Engineer: The target is phage tail assembly protein: MMADTVDFRLDYPVEFKGEKIEVLSFRRRKARDLVAMDAVKGDMAKTMAMYASMCGRPLPVIEDMDADDFERMVEATLPLMGKAAAVAAAVAERQAKEPASP

The starting minibinder is: SKKEIKRLEEYLEALEKARKETKKEAKEQAEELEEEVEAMPEGEERDKAEKEVAYAVYLIGQGAFNIVHAIKVAKSRTRRKLAKAKAQ

Modelled complex:
């Protein structure tokens, strides 16, 4: 079973219009998230717009993230991006949960 | 440790496989849609289908690009962890 949502906690919260945002809640990528990329130019800006759409936050929230948080978020949301990406993420998760390895 | 190095190397391998499969699936999806339109007789219906397919192919490409980018970020992070583990 593939993950339907990812709750991602920021190490460095983002303030937006007086709200301190500490957690971003992402859902599986939909076609409208891809369409959201048309509102901006540039590969990175388009990528940020997609993540903003996936978590229901305005683009500036994603743009103001700490760079390390952004990288962590990109990896954490990999299972939400498509079947092939979810398979790779499952490999990492399975190995981290091996109980008898130590 | 040797166990951590093996785990990270297995993850890198899985990520590379996912990258290749993502590109392959996107290309196959786009080609299938384009072939369906090319099989239609010329006319108004085909012209409409061509426009719809062009946008779908564009979205498929953008979607694949995002996945490939995410995989590259994950690989970069994993390589940094691997370098640290090997330096012990």
């Amino acid at each position: 079973m593939m993950a339907d949502t990812v709750d991602f906690r920021l190490d460095y919260p983002v303030e937006f219009k007086g709200e301190k945002i500490e957690v971003l809640s992402f859902r599986r990528r939909k076609a409208r998230d891809l369409v959201a990329m048309d509102a901006v130019k540039g590969d990175m800006a388009k990528t940020m717009a997609m993540y903003a759409s996936m978590c229901g936050r305005p683009l500036p929230v994603i743009e103001d993230m700490d760079a390390d948080d952004f990288e962590r978020m990109v990896e954490a949301t990999l299972p939400l991006m498509g079947k092939a990406a979810a398979v790779a993420a499952a490999v990492a998760e399975r190995q981290a949960k091996e109980p008898a390895s130590p | 440790s040797k166990k951590e190095i093996k785990r990270l190397e297995e993850y890198l391998e899985a990520l590379e496989k996912a990258r290749k499969e993502t590109k392959k699936e996107a290309k196959e999806q786009a080609e299938e849609l384009e072939e369906e339109v090319e099989a239609m007789p010329e006319g108004e219906e085909r012209d409409k289908a061509e426009k719809e397919v062009a946008y779908a192919v564009y979205l498929i490409g953008q979607g694949a690009f995002n996945i490939v980018h995410a995989i590259k970020v994950a690989k970069s992070r994993t390589r940094r962890k691997l370098a640290k583990a090997k330096a012990q």

Analyst: All structures and binding outcomes here are computer predictions, not measurements.

Engineer: True or false: Y11L+G63A+V73F would boost the binder's affinity for the target.

Analyst: False; predicted affinity falls sharply. In the starting binder, Y11 hydrogen-bonds to target E75 and rests against A92, the G63 backbone bonds to target R29, and V73 touches target E71 and V74. The variant has no reliable bound structure, so no single change can be blamed. The starting design remains the parent sequence, the one each round builds on.

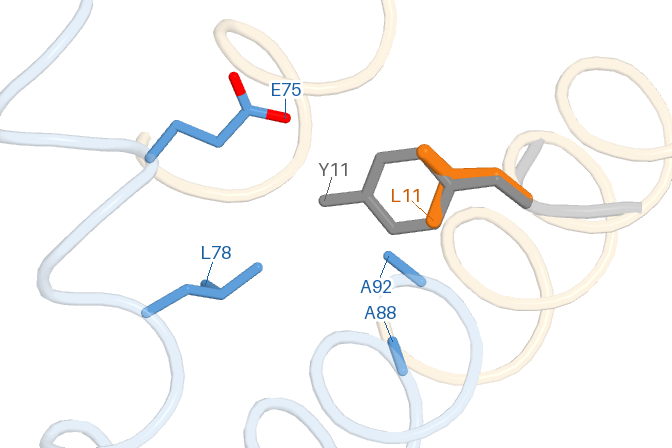
Y11L laid onto the parent's pose, with the old side chain gray, the new one orange, and target E75, L78, A88 and A92 blue. Throughout, dashed lines are the polar contacts of just the one model drawn; the text follows the consensus of the predictions, so the two can differ.

Engineer: Could K3Y+I67W+R80H cost the binder some of its grip?

Analyst: Yes, the modelled grip loosens greatly. In the parent sequence, K3 touches target S101, I67 lies against target R29 and M81, and R80 forms a salt bridge with target E71. Tryptophan may be too bulky, and mostly neutral histidine is a poor substitute for arginine, but without a convincing placement these remain guesses.

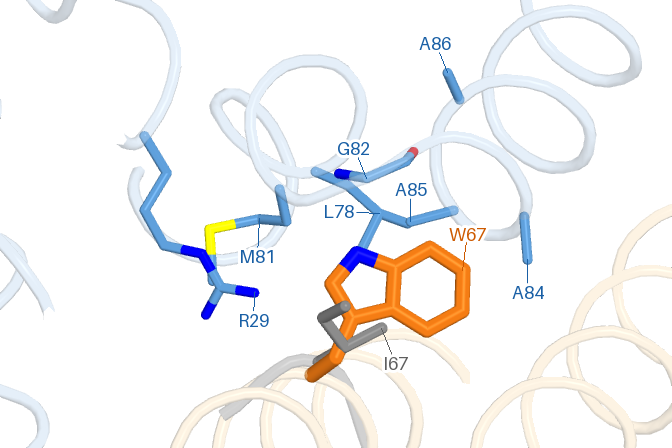
I67W laid onto the parent's pose, near target R29, L78, M81 and A85.

Engineer: I'm curious whether G63A+N66D holds the target more firmly than the parent sequence does.

Analyst: No, less firmly, by prediction. Binder A63 keeps the backbone bond to target R29 and adds contact with L34. Binder D66 retains target T47 and M50 and gains a salt bridge to R29, but loses M37. Placing a charge beside those methionines may cost more than the bridge repays, though the changes aren't separated here.

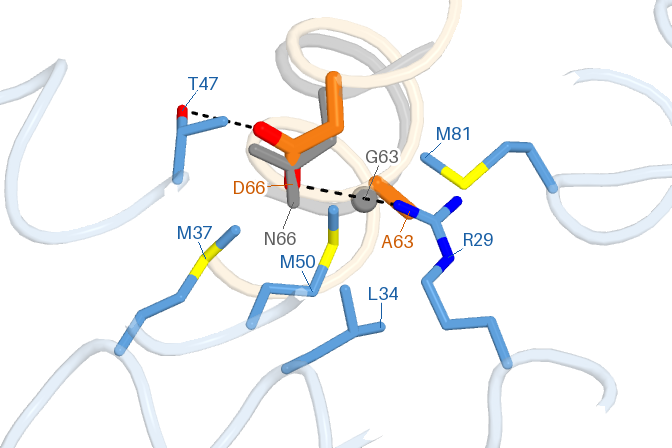
N66D and G63A among target R29, L34, M37, T47 and M50.

Engineer: Does Y58W+R77K reduce binding?

Analyst: Yes, it reduces predicted binding severely. Binder Y58 had hydrogen-bonded to target D38, while R77 bridged to target E71 and E75 and lay against R72. Both changes look conservative, yet tryptophan lacks the hydroxyl and lysine lacks arginine's broad charged tip. No dependable complex emerges to show which matters.

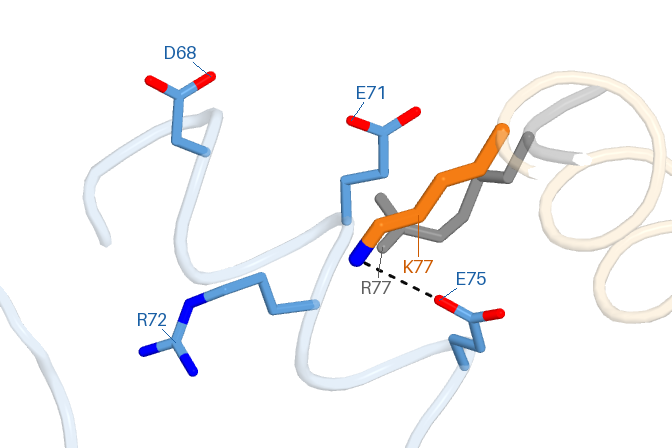
R77K beside target D68, E71, R72 and E75.

Engineer: What would you expect from R7M+A74M?

Analyst: Expect much weaker binding. The parent sequence sets R7 against target Q95 and A74 against target E75. With methionine at both positions, the binder's placement becomes uncertain, and the old contacts don't explain why.

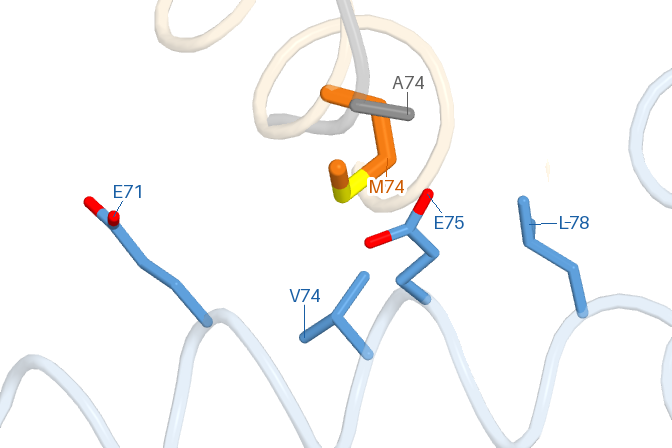
A74M near target E71, V74, E75 and L78.

Engineer: True or false: V73E would raise affinity.

Analyst: False; computed affinity drops steeply. Binder V73 sits against target E71 and V74, and the glutamate variant finds no trustworthy fit. A negative charge is plausibly unwelcome between an acidic side chain and a hydrophobic one.

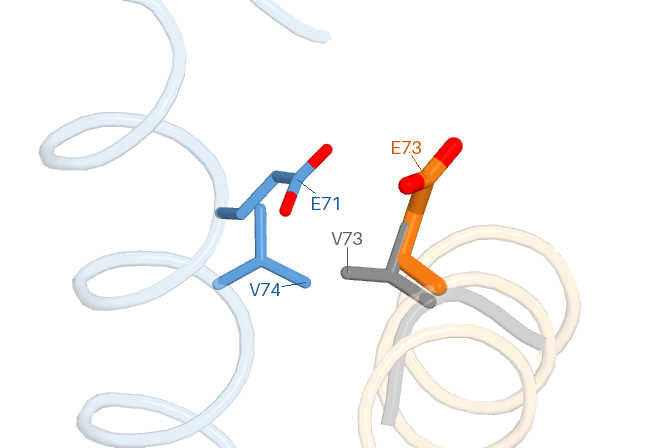
V73E next to target E71 and V74.

Engineer: Could V73T weaken the binder's hold?

Analyst: Yes, the predicted hold weakens. Binder T73 still touches target E71 and V74, and new contacts even appear elsewhere, including binder L15 with target A88 and binder H69 with target M44. Threonine has nearly valine's shape but swaps a methyl for a hydroxyl, which suggests this spot prefers a nonpolar surface.

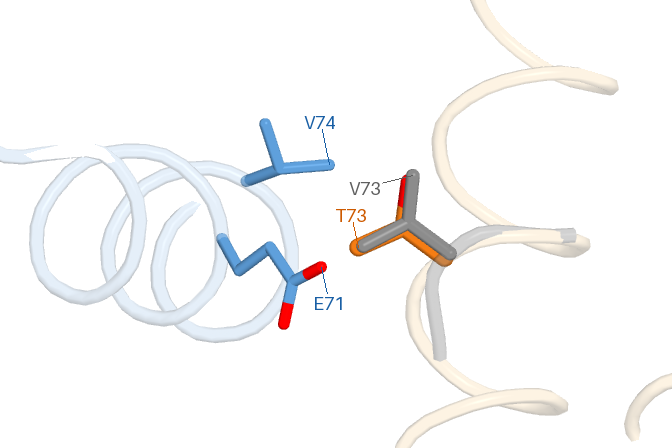
V73T with target E71 and V74.

Engineer: Does A74L leave the target bound more firmly?

Analyst: Yes, more firmly in the model. Binder A74 touched only target E75, whereas leucine also reaches target V74 and L78, probably covering hydrophobic surface that alanine left open. Elsewhere, binder Q62 gains a hydrogen bond to target D38 and binder N66 loses its bond to target T47. A74L enters the parent sequence.

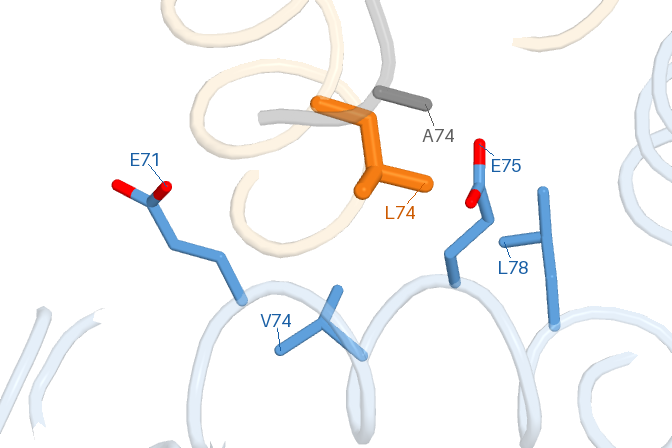
A74L against target E71, V74, E75 and L78.

Engineer: Is binding reduced by R7E+Q62Y+I67M?

Analyst: Yes, computed binding declines. Binder E7 brings its negative charge near target E98. Binder Y62 keeps a hydrogen bond to target D38, but M67 leaves target R29 and M81 for A85. The binder also loses the G63 backbone bond to target R29 and the R77 bridge to target E75. Repulsion and lost anchoring could both contribute.

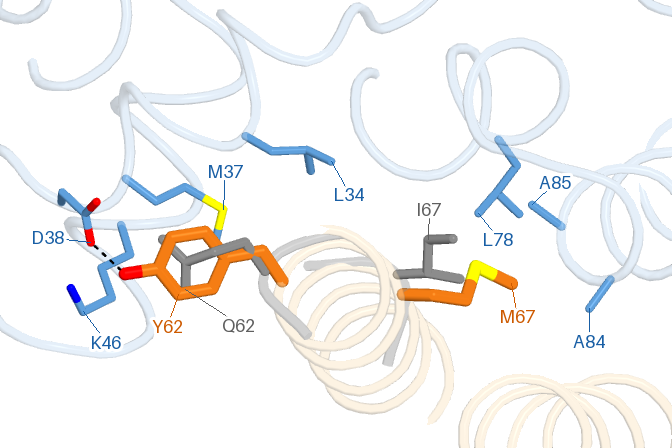
Q62Y and I67M with target L34, M37, D38 and A85.

Engineer: What should I expect if V73I is applied?

Analyst: Expect stronger binding, probably. Binder V73 touches target V74 in the current parent sequence, while isoleucine meets target M44 instead. Its extra carbon seems to extend the reach while keeping the nonpolar character that threonine and glutamate gave up. V73I is carried forward.

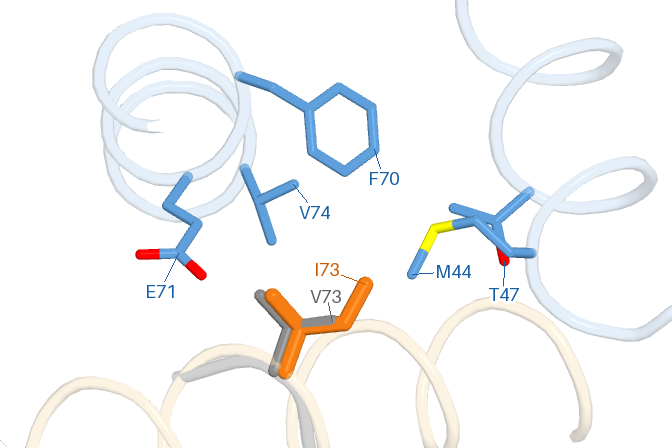
V73I among target M44, T47, F70 and V74.

Engineer: True or false: Q62R+I73V would improve affinity.

Analyst: False; predicted affinity goes down. Binder Q62 hydrogen-bonds to target D38 and the L34 backbone. Arginine makes a salt bridge with D38, but gives up L34 and approaches the positive target K46. Binder V73 meanwhile trades target M44 for V74. Since that undoes the previous gain, arginine isn't necessarily at fault.

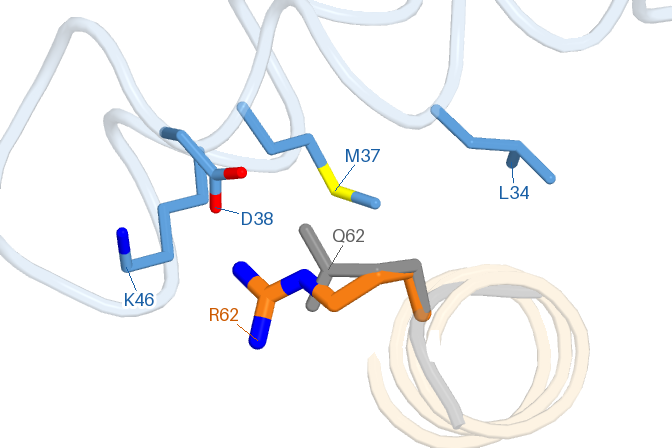
Q62R near target L34, M37, D38 and K46.

Engineer: Could R7L+N66A loosen the grip?

Analyst: No, the modelled grip tightens. Binder L7 stays against target Q95 and adds a backbone hydrogen bond to it. Binder A66 gives up asparagine's bond to target R29 but still touches M37 and M50, while binder Q62 loses some packing. A small nonpolar residue may suit those methionines, although either change could be responsible. Both join the parent sequence.

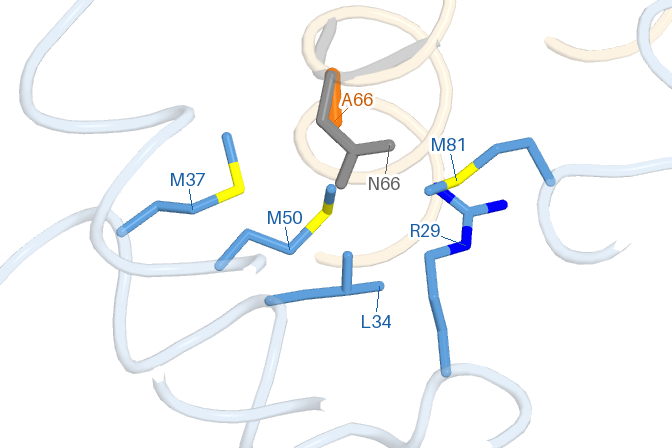
N66A beside target R29, M37 and M50.

Engineer: I wonder whether L74F+R80Y binds the target more firmly.

Analyst: No, far less firmly, as predicted. Binder F74 meets the same target residues as leucine, V74, E75 and L78, but Y80 loses the salt bridge to target E71 and finds no lasting partner. Binder Y11 also loses its hold on target E75. The missing bridge may matter, as may a rigid ring crowding the E75 area.

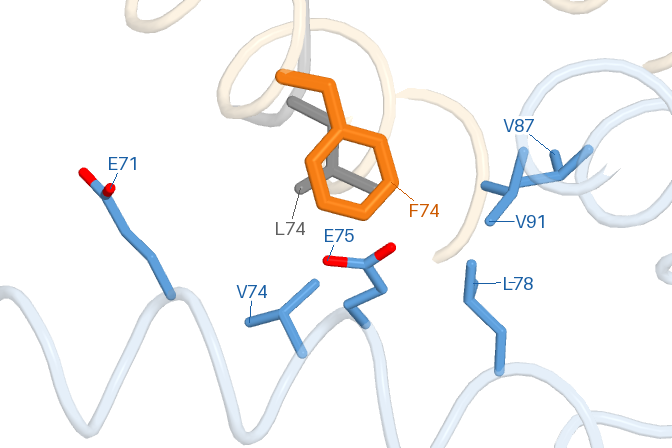
L74F with target E71, V74, E75 and L78.

Engineer: Does A66N+H69F+L74K lower binding?

Analyst: Yes, predicted binding falls a long way. In the parent sequence, A66 touches target M37 and M50, H69 hydrogen-bonds to target T47 beside D43 and M44, and L74 covers target V74 and L78. Phenylalanine cannot make that bond, and lysine would bring charge to a hydrophobic patch. Either might explain why no credible complex forms.

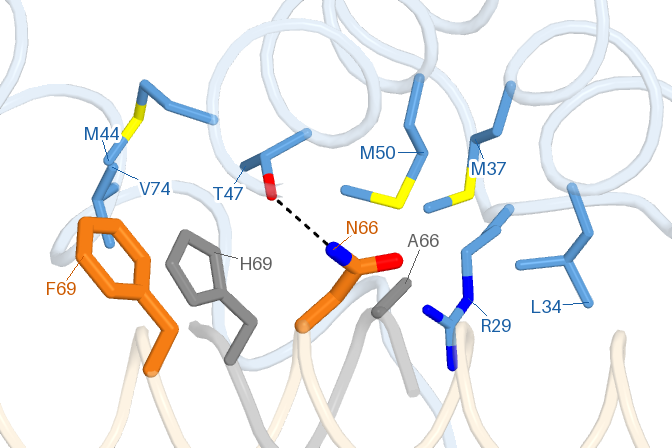
A66N and H69F near target M37, M44, T47 and M50.

Engineer: What would A14Q+Q62E+R77V do?

Analyst: Expect far weaker binding. Binder Q14 keeps alanine's contacts with target A88 and V91. Binder E62, however, loses glutamine's hydrogen bonds and faces the like charge of target D38, and V77 touches target E71 without bridging to it or E75. Poorer charge matching is a likely cause, though no change is isolated.

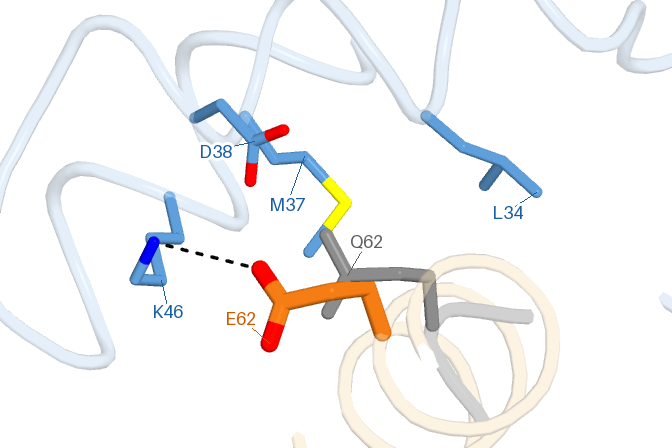
Q62E beside target L34, M37, D38 and K46.

Engineer: True or false: L7K+L74A would increase affinity.

Analyst: False; computed affinity stays about level. Binder A74 loses target V74 and L78, while K7 adds a hydrogen bond to the target Q95 backbone. Binder I73 also picks up target V74, and R77 bridges to target D68. These gains may offset the loss of leucine, which helped earlier on its own. The parent sequence keeps L7 and L74.

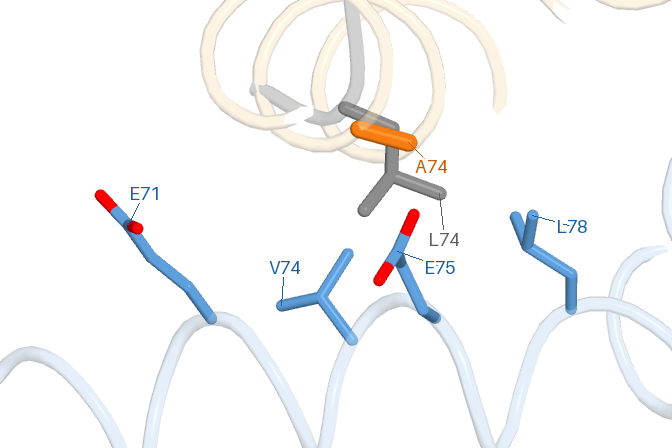
L74A near target V74, E75 and L78.

Engineer: Could R77E cost some grip?

Analyst: Yes, the predicted grip slackens. Binder E77 still touches target E71, but arginine's salt bridges to target E71 and E75 give way to neighbouring negative charges. As a lone change, this is good evidence that the acidic patch prefers a positive partner.

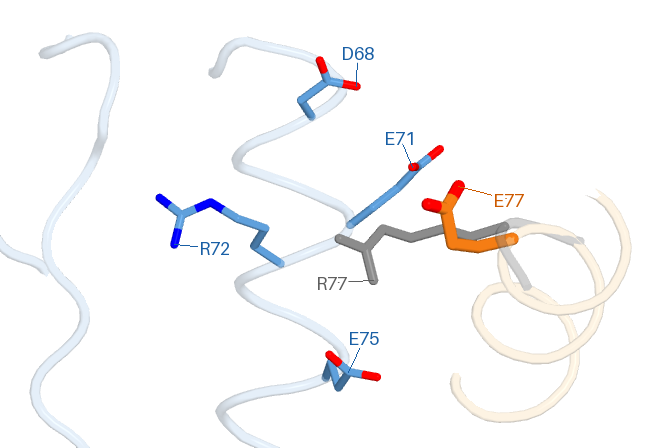
R77E facing target D68, E71, R72 and E75.

Engineer: Would A39K+G63A+I67T hold the target more firmly than the parent sequence?

Analyst: Yes, more firmly in the prediction, and all three changes are kept. Binder T67 stays against target M81 and hydrogen-bonds to its backbone and to target R29, which isoleucine's side chain cannot do. Binder A63 keeps its backbone bond to R29 and adds packing against target L34, while K39 has no stable target contact. The new bonds and packing plausibly help, but the credit can't be divided. G63A also appeared in two losing combinations, so a change can't be judged by its company alone.

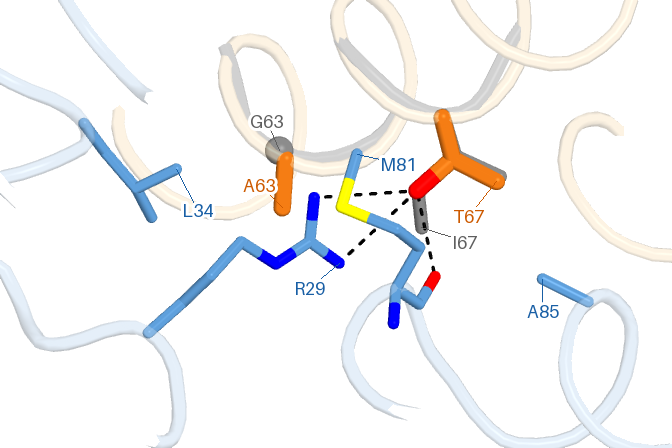
I67T and G63A with target R29, L34, M81 and A85.

Engineer: Does Q62M reduce binding?

Analyst: No, modelled binding roughly holds. Binder Q62 hydrogen-bonds to target D38 and the L34 backbone, whereas methionine simply leans on target M37. Hydrophobic contact apparently makes up for those bonds. The parent sequence keeps Q62.

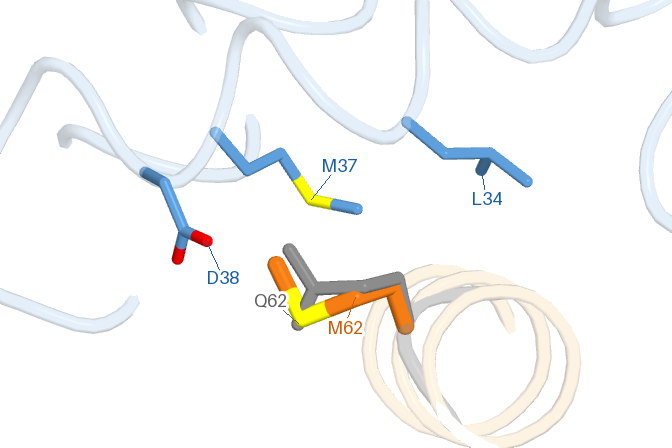
Q62M beside target L34, M37 and D38.

Engineer: Which design comes out best overall?

Analyst: The one carrying R7L+A39K+G63A+N66A+I67T+V73I+A74L, with a confidently modelled interface and far better predicted binding than the start: SKKEIKLLEEYLEALEKARKETKKEAKEQAEELEEEVEKMPEGEERDKAEKEVAYAVYLIGQAAFATVHAIKILKSRTRRKLAKAKAQ

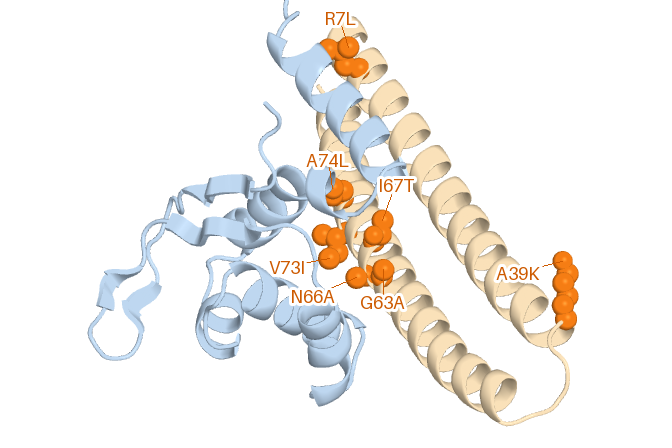
The whole final complex, with the target pale blue, the binder pale orange, and side chains that differ from the start as orange spheres.

Engineer: What does this target want from a binder?

Analyst: The predictions favor a second helix that carries most of the interface with well-sized nonpolar side chains. The clearest gains are binder I73 against target M44 and V74, and binder L74 against target V74, E75 and L78. Supported only in combinations are the binder's small A63 by target L34, A66 by target M37 and M50, and hydrogen-bonding T67 by target R29 and M81.

Around these, they favor positive binder residues at the acidic patch: R77 for target E71 and E75 and, less certainly, R80 for E71. The best design also retains hydrogen bonds from binder Y58 to target D38 and binder H69 to target T47, while binder position 62 accepts glutamine or methionine. On the binder's first helix, Y11 bonds to target E75, L7 and E10 meet target Q95, and A14 and A18 lie along target A84, A88 and V91.

The predictions argue against polar or acidic residues at binder position 73 and negative charge at 77. With less certainty, since these came with other changes, they also disfavor acids at binder positions 7, 62 and 66, lysine at 74, and large nonpolar rings at 67, 69, 73 and 74.